Client: Which surface of the target, a BTB domain-containing protein from Rhabditophanes sp. KR3021, does my minibinder cover?

Target: MATSMRCPNYEKLAEQNPFAIVELILTNGTIKVSRTVLSCQSDYFYALFKNDPTKDKFEIPQIELEHLKCYLEVMQKTETFVLDGESVFKLTTIQKELQSPYLESLIVNWLENNLEKSYLPIIHEGACNIPSQLLRQKTKKLIQDNFKVTSK

Starting binder: MDEIFEIARELFERIDRPGNRLSPEEVRRYREEIERIAREAGPDDPELQFKARLLRILLALFFN

The two are predicted to dock like this:
Amino acid sequence: MATSMRCPNYEKLAEQNPFAIVELILTNGTIKVSRTVLSCQSDYFYALFKNDPTKDKFEIPQIELEHLKCYLEVMQKTETFVLDGESVFKLTTIQKELQSPYLESLIVNWLENNLEKSYLPIIHEGACNIPSQLLRQKTKKLIQDNFKVTSK
Amino acid sequence: MDEIFEIARELFERIDRPGNRLSPEEVRRYREEIERIAREAGPDDPELQFKARLLRILLALFFN
């Protein structure tokens, strides 16, 4: 039922619409992706492809290939993909560029449930893009506790 | 160490005040003061360096 509405088959998508496949020229490499899939996932890609609908190559030197691969891996695996601190660092970095609502929710939810002092740099790097009041309050409390003297 | 705690107290007080904001100039002054304290302490005081990092995060999260 959940999969009957879409066909995520990359090969079939390419055959039906060859203009759906674009080459992204990134920092340290290139990758072929579906403009249709990325447009649905990311406000950045939606705007990029809408402005040049027939262009099949895009130079995006601000995005790292490793970070985009991590993003694609997460978004393509609909089952129990397990996030960890290393992956969340990469995703937080690329989220600054992609502005993906789904990815934002994943990062925020993971941090809300896994917040520790070692993950505070993730909060710092994403401060402008984290709208969760719960995460902001937990972060405030974690920092505040570090400035208190307590016997309990 | 007293200076970094005083800055923390001031920032938490400002966060808790409804409708209160720091001006861009105030944010810059706090950021510069935290950096000065960290620079003067050097690597010989890792606890102070960590607290300075925490306050930079607090500024970015609530006042940037």

Consultant: Its first and third helices cover the target's last helices and tail, where nonpolar Ile143 and Phe147 lie among polar residues such as His124 and Lys140. Residues numbered above 100 are the target's, the rest the binder's. All structures and outcomes here come from computation, not measurement. Each mutant is compared with the template, the best design so far.

Client: Is predicted binding impaired by Ile57Trp/Leu58Val/Ala60Gln/Asn64Phe?

Consultant: Ile57 touches His124 and Ile143, Leu58 touches Ile143, Ala60 grazes His124, and Asn64 has no steady partner. Predicted binding is preserved. Trp57 trades Ile143 for Leu120 and Pro121, Val58 keeps Ile143, Gln60 hydrogen-bonds to His124, and Phe64 stays free. Gains and losses may cancel. Ties leave the template unchanged.

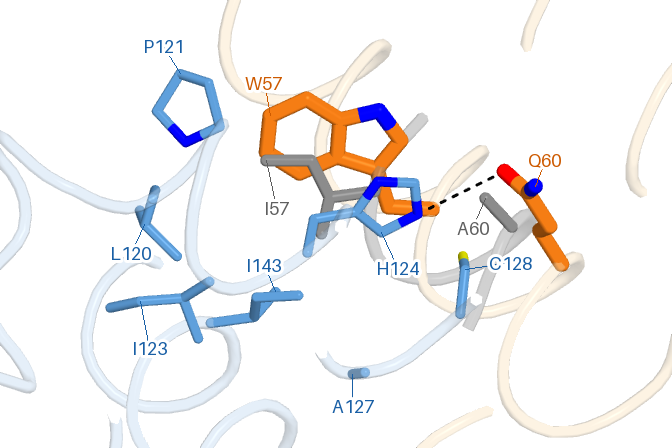
Ile57Trp and Ala60Gln near the target's Leu120, Pro121 and His124, with old side chains gray, new ones orange and target residues blue. Throughout, dashed lines are the polar contacts of just the one model drawn; the discussion ignores those that don't recur across predictions.

Client: Up, down or flat: what does Ala60Thr do?

Consultant: Ala60 only brushes His124, and the prediction is flat. Thr60 reaches Cys128, apparently too peripheral a contact to matter.

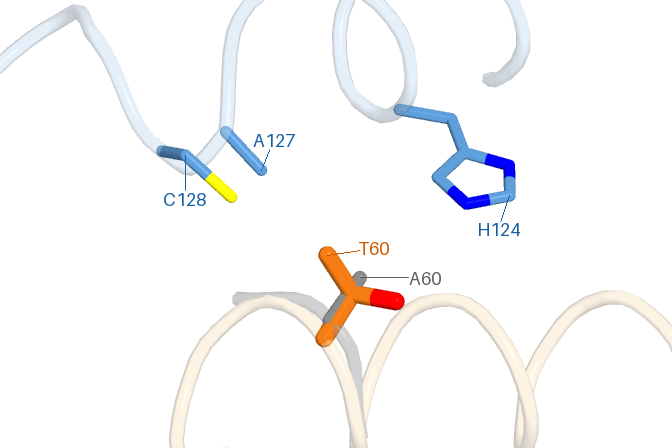
Ala60Thr beside the target's His124, Ala127 and Cys128.

Client: Does Phe12Ile/Phe50Met/Ile57Thr favour binding or disfavour it?

Consultant: Phe12 covers Lys140, Ile143 and Gln144, Phe50 rests on Lys117, and Ile57 on His124 and Ile143. The prediction leans neither way. Ile12 retains only Gln144, Met50 moves to Asn146, and Thr57 adds a hydrogen bond to His124, perhaps offsetting the lost packing.

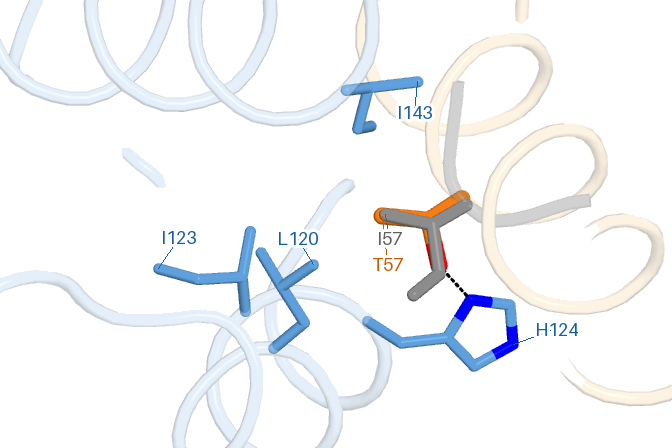
Ile57Thr near the target's His124 and Ile143.

Client: How does Phe50Tyr/Leu54Ile/Ile57Val compare with the template?

Consultant: Leu54 sits against Ile143, Asn146 and Phe147, between Phe50 on Lys117 and Ile57 on His124 and Ile143. This mutant is predicted to match the template. Tyr50 hydrogen-bonds to the Lys117 backbone, Ile54 adds Leu120 and Val57 adds Ile123, so extra contacts need not bring a gain.

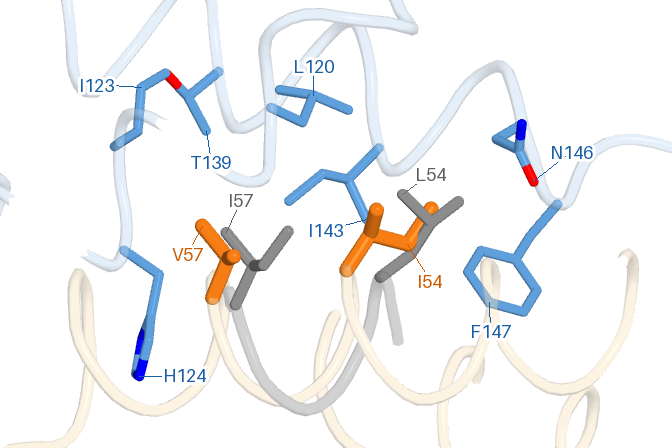
Leu54Ile and Ile57Val among the target's Leu120, Ile123 and Ile143.

Client: Suppose Phe5Tyr/Phe12Leu/Phe50Glu/Ala60Ser were present. Would the binder be poorer?

Consultant: Phe5 meets Phe147, Phe12 spans Lys140, Ile143 and Gln144, Phe50 meets Lys117, and Ala60 skims His124. It is predicted to be about as good as before. Tyr5 and Ser60 keep those partners, Leu12 loses Ile143, and Glu50 forms a salt bridge with Lys117. Position 50 seems permissive.

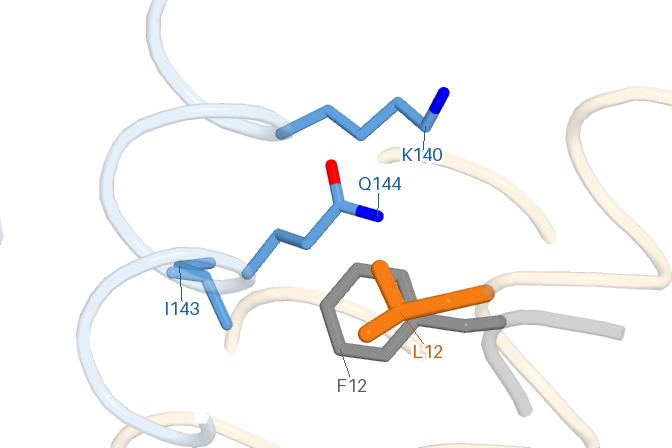
Phe12Leu beside the target's Lys140, Ile143 and Gln144.

Client: Does Phe5Tyr/Ala8Ile/Ile15Leu leave binding better or worse?

Consultant: Phe5 and Ala8 both touch Phe147, and Ile15 touches Lys140. Predicted binding is worse. Those contacts survive and Tyr5 adds Thr150, but Ile57 loses Ile143. Bulk at position 8 might nudge the helices, though no change is isolated.

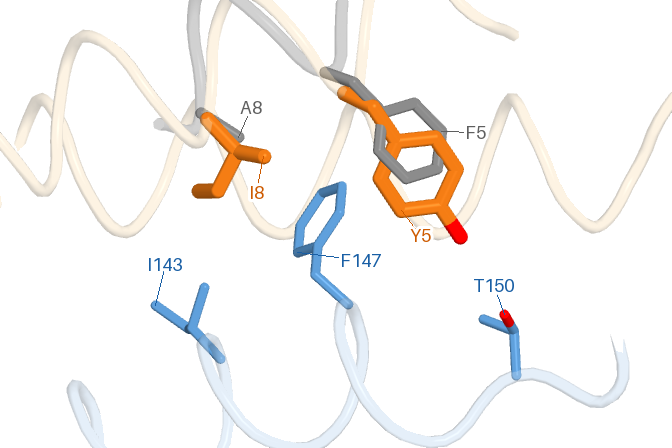
Phe5Tyr and Ala8Ile around the target's Phe147 and Thr150.

Client: Is binding impaired by Leu54Met?

Consultant: Leu54 nestles against Ile143, Asn146 and Phe147. Predicted binding is enhanced, and this becomes the template. Met54 keeps those partners and adds Leu120, while Phe5 and Lys51 gain Thr150 and Leu58 loses Ile143. Ile54 also reaches Leu120 in a mutant that only ties, so methionine's flexible, unbranched shape may be what suits this greasy patch.

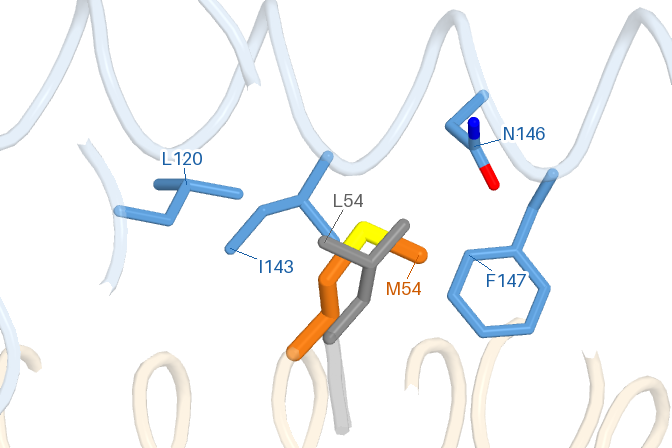
Leu54Met among the target's Leu120, Ile143, Asn146 and Phe147.

Client: Up, down or flat for Phe5Asn?

Consultant: Phe5 now lies along Phe147, Thr150 and Ser151. The prediction is flat. Asn5 hardly reaches Phe147, and Lys51 loses its side-chain hydrogen bond to Asn146, so this template apparently depends little on either.

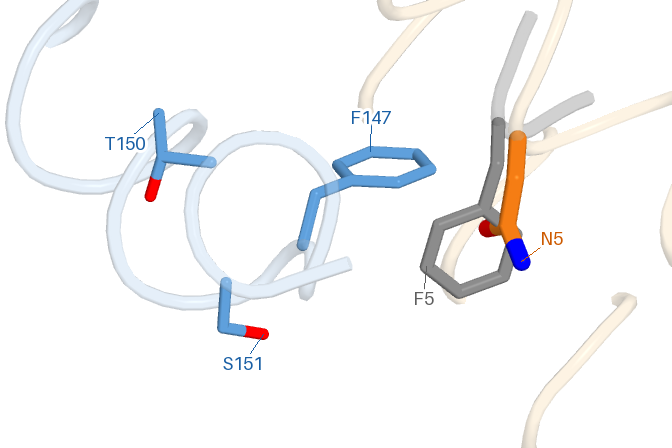
Phe5Asn near the target's Phe147, Thr150 and Ser151.

Client: Does Ile4Val/Ala8Val/Phe50Trp/Phe62Met favour binding?

Consultant: Ile4 and Ala8 contact Phe147, Phe50 contacts Lys117 and Leu120, and Phe62 lies on Arg136 and Lys140. The prediction strongly disfavours it. Val8 and Trp50 keep their partners, but Val4 slips back, Met62 disengages, and Phe5 leaves Phe147 and Thr150. Losing the ring at 62 or crowding position 8 could each contribute.

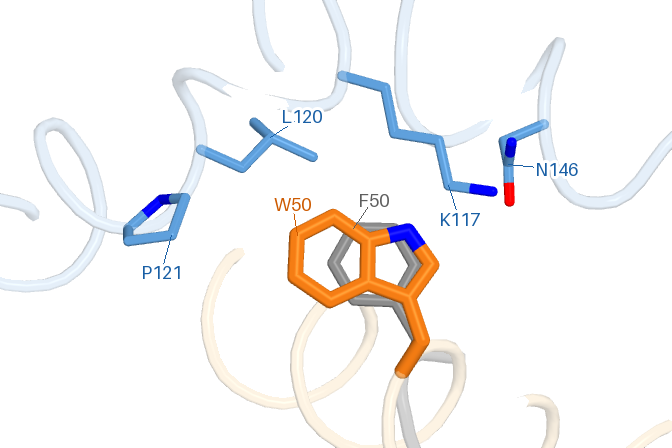
Phe50Trp beside the target's Lys117 and Leu120.

Client: How does Glu47Asp/Arg53Leu/Leu61Tyr compare?

Consultant: Glu47 grazes Thr150, and Arg53 touches Pro121 and hydrogen-bonds to His124. Leu61 contacts Ile123, Ala127, Ile130 and Thr139, with a backbone hydrogen bond to Arg136. The mutant is predicted to outperform the template, and replaces it. Asp47 has no steady partner, Leu53 lies against Pro121 and His124, and Tyr61 spreads across Ile123, Cys128, Leu135, Arg136 and Thr139, keeping the backbone bond. Better nonpolar coverage is plausible, but the credit cannot be divided.

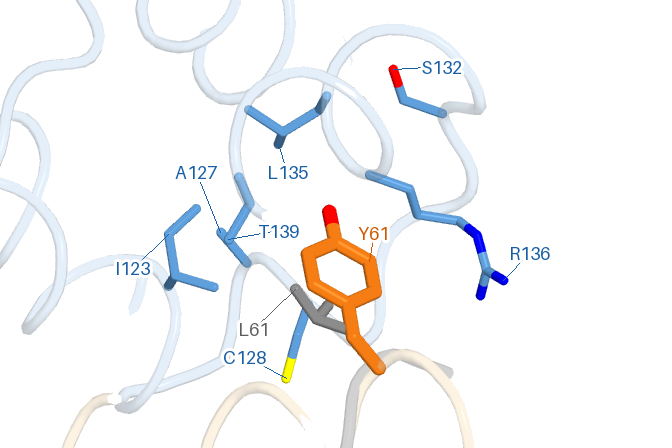
Leu61Tyr among the target's Ile123, Cys128, Leu135, Arg136 and Thr139.

Client: Would Arg9Asp/Phe50Leu/Lys51Arg/Leu55Ile make a poorer binder?

Consultant: Arg9 has no steady partner, Phe50 covers Lys117 and Leu120, Lys51 touches Phe147 and Thr150, and Leu55 touches Phe147. The prediction is for a better one, which becomes the template. Arg51 hydrogen-bonds to the backbone of Phe147, Lys148 and Val149, its guanidinium group probably pinning the tail. Asp9 brushes Lys148, Leu50 makes only faint contact, and Ile55 keeps Phe147.

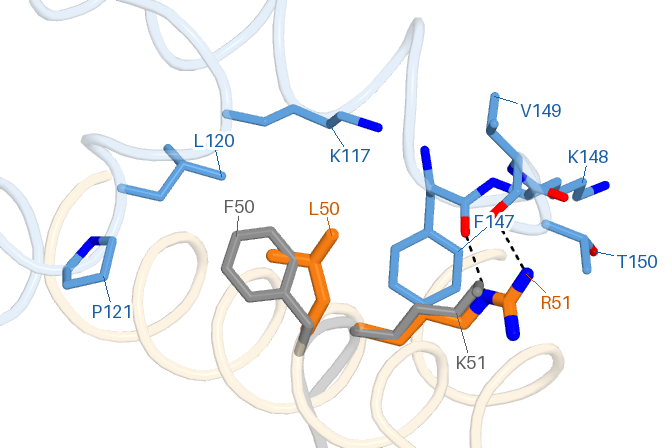
Lys51Arg and Phe50Leu with the target's Lys117, Leu120, Phe147, Lys148 and Val149.

Client: Is Ile57Val alone better or worse?

Consultant: Ile57 now touches Leu120, Ile123, His124 and Ile143. Predicted binding is about equal. Val57 gives up only Leu120, suggesting that the extra carbon is dispensable.

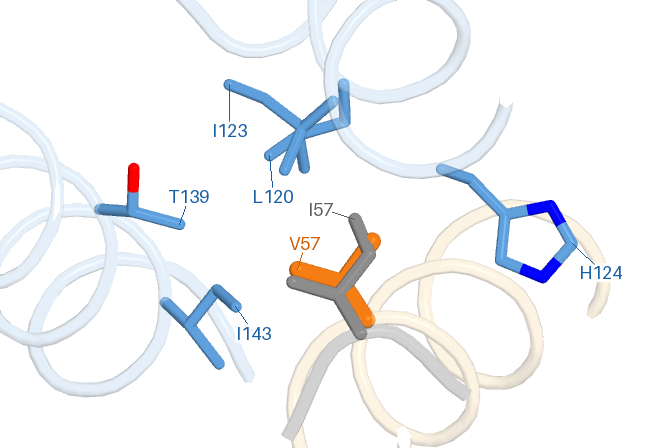
Ile57Val among the target's Leu120, Ile123, His124 and Ile143.

Client: Is binding impaired by the reversal Leu50Phe?

Consultant: Leu50 just skims Lys117 and Leu120. Predicted binding is preserved. The ring restores fuller contact with both to no benefit, so Phe50Leu probably contributes little to the earlier gain.

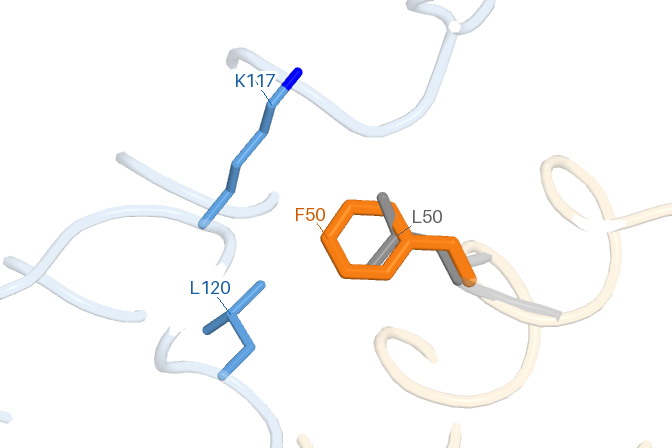
Leu50Phe beside the target's Lys117 and Leu120.

Client: Up, down or flat for Asp47Ala/Ile57Val/Leu58Asn/Ala60Glu?

Consultant: In this template Asp47 touches Thr150 and hydrogen-bonds to Ser151. Ile57 and Leu58 share Ile143, and Ala60 grazes Cys128. The prediction is sharply down, with no placement reliable enough to read contacts from. Val57 is tolerated alone, so suspicion falls on the others, perhaps polar Asn58 against Ile143 or the removal of Asp47's hydrogen bonds.

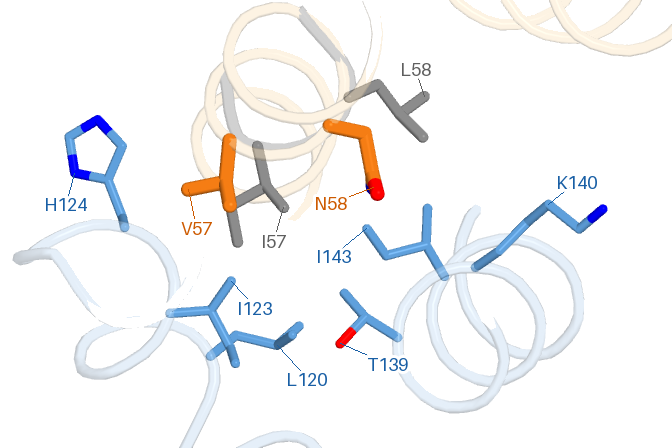
Ile57Val and Leu58Asn laid onto the template's pose, near the target's Ile123, His124 and Ile143.

Client: Does Arg51Val favour binding or disfavour it?

Consultant: Arg51 bonds to the backbone from Phe147 to Val149. The prediction strongly disfavours the change. Val51 touches only Thr150, and Asp47 loses its bonds to Ser151. Valine's short side chain cannot donate hydrogen bonds, which supports arginine as the tail's anchor.

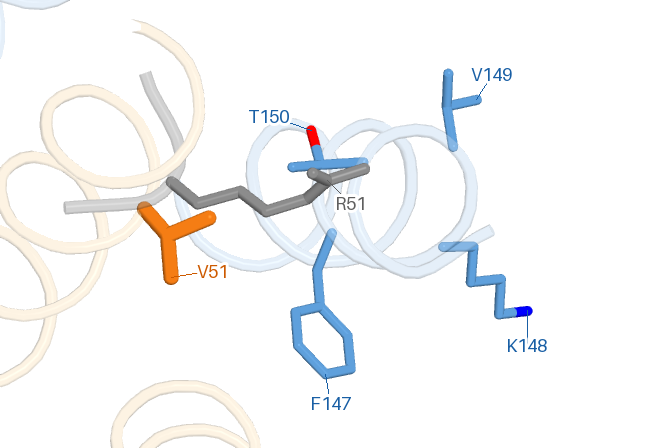
Arg51Val beside the target's Phe147, Lys148, Val149 and Thr150.

Client: How does Phe5Ser/Leu53Trp/Phe62Leu compare?

Consultant: Phe5 touches Phe147 and Lys148, Leu53 covers Leu120, Pro121 and His124, and Phe62 meets Arg136 and Lys140. The mutant is predicted to fall far short of the template. Leu62 keeps its partners, but Ser5 scarcely reaches Phe147, Trp53 retains only His124, and Arg51 releases Lys148 and Val149. Phe5, dispensable earlier, may now support the tail, or tryptophan may fit poorly.

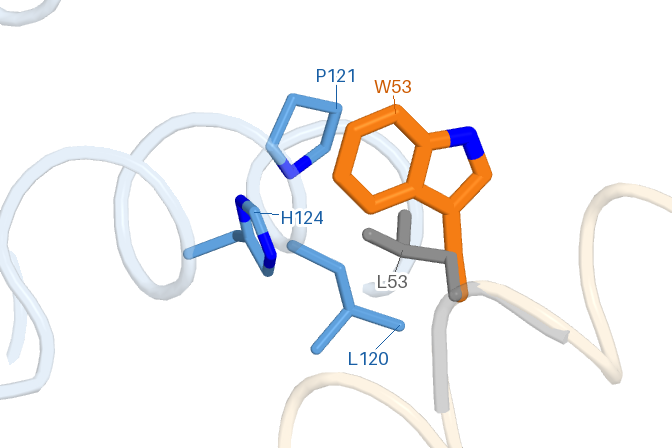
Leu53Trp near the target's Leu120, Pro121 and His124.

Client: Would Asp47Asn/Leu53Lys/Leu58Met/Tyr61Asp make a poorer binder?

Consultant: Asp47 holds Thr150 and Ser151, Leu53 covers Leu120, Pro121 and His124, Leu58 meets Ile143, and Tyr61 spans Ile123, Cys128, Arg136 and Thr139. The prediction is for a far poorer one. Asn47 and Met58 largely preserve their contacts, but Lys53 disengages and Asp61 is left with hydrogen bonds to His124 and Arg136. The lost packing at 53 and 61 is the likeliest cause.

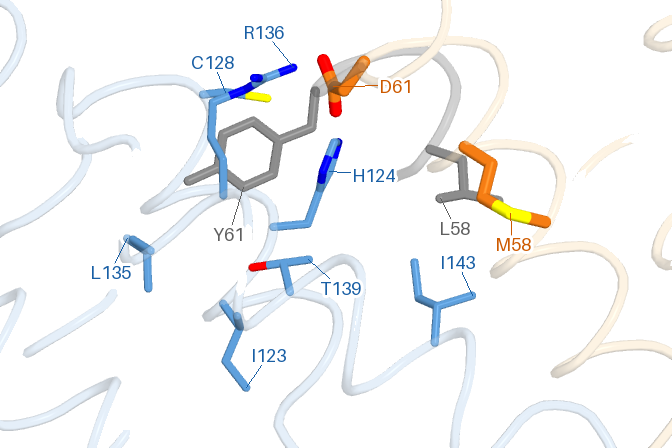
Tyr61Asp and Leu58Met near the target's Ile123, His124, Arg136 and Ile143.

Client: Does Ile57Arg leave binding better or worse?

Consultant: Ile57 sits among Leu120, Ile123, His124 and Ile143. Predicted binding is much worse. Arg57 keeps only His124, which Leu53 and Arg56 both lose. Since valine, threonine and tryptophan all appear here in mutants that tie, charge in a nonpolar hollow seems a likelier problem than size alone.

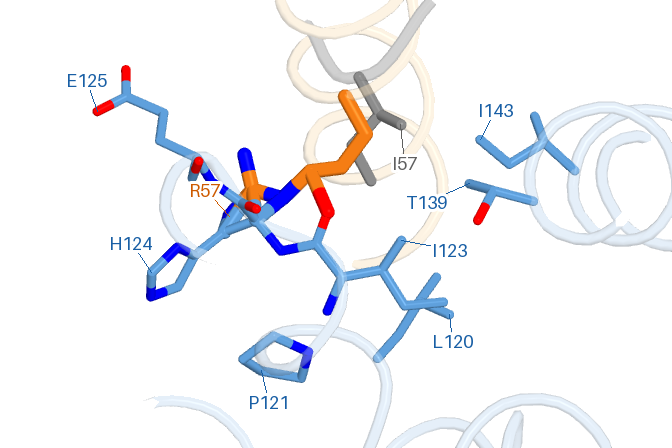
Ile57Arg among the target's Leu120, Ile123, His124 and Ile143.

Client: Is binding impaired by Phe12Leu?

Consultant: Phe12 now contacts Ile143, Gln144 and Phe147. Predicted binding is preserved. Leu12 keeps only Gln144, so the ring appears optional, as the earlier ties suggest.

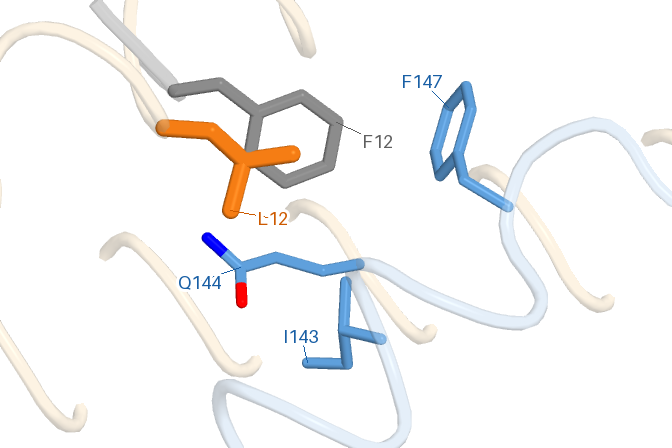
Phe12Leu beside the target's Ile143, Gln144 and Phe147.

Client: Which design is best overall?

Consultant: The template carrying Arg9Asp/Glu47Asp/Phe50Leu/Lys51Arg/Arg53Leu/Leu54Met/Leu55Ile/Leu61Tyr. It is predicted to bind far better than the start, with a confidently modelled interface.

Its sequence: MDEIFEIADELFERIDRPGNRLSPEEVRRYREEIERIAREAGPDDPDLQLRALMIRILLAYFFN

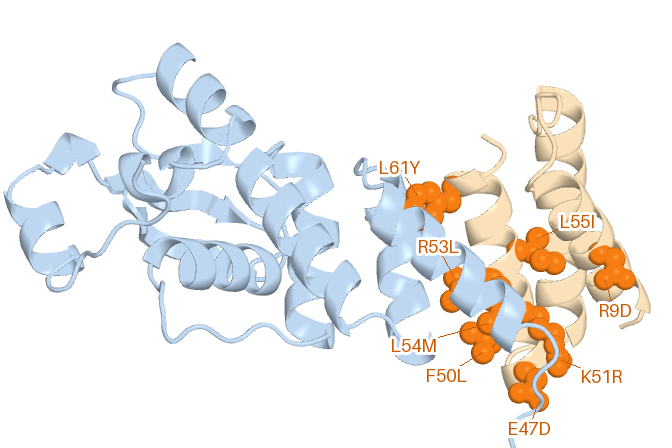
The whole final complex, with the target pale blue, the binder pale orange and side chains that differ from the start as orange spheres.

Client: So what does this target want from a binder?

Consultant: The predictions favour a largely nonpolar third helix with a polar grip on the target's tail. The clearest preferences are methionine at 54, between Leu120, Ile143 and Phe147, an uncharged residue such as isoleucine or valine at 57, and arginine at 51 for the tail's backbone. Combined changes also point to leucine at 53 over Pro121, tyrosine at 61 against Ile123 and Thr139, a nonpolar residue at 58, and a hydrogen-bonding one at 47 for Ser151. Positions 12, 50 and 60 look tolerant.

The predictions argue against arginine at 57 and valine at 51. Less certainly, they discourage lysine at 53 with aspartate at 61, asparagine at 58, enlarging Ala8, and replacing Phe62 or, once Arg51 is present, Phe5.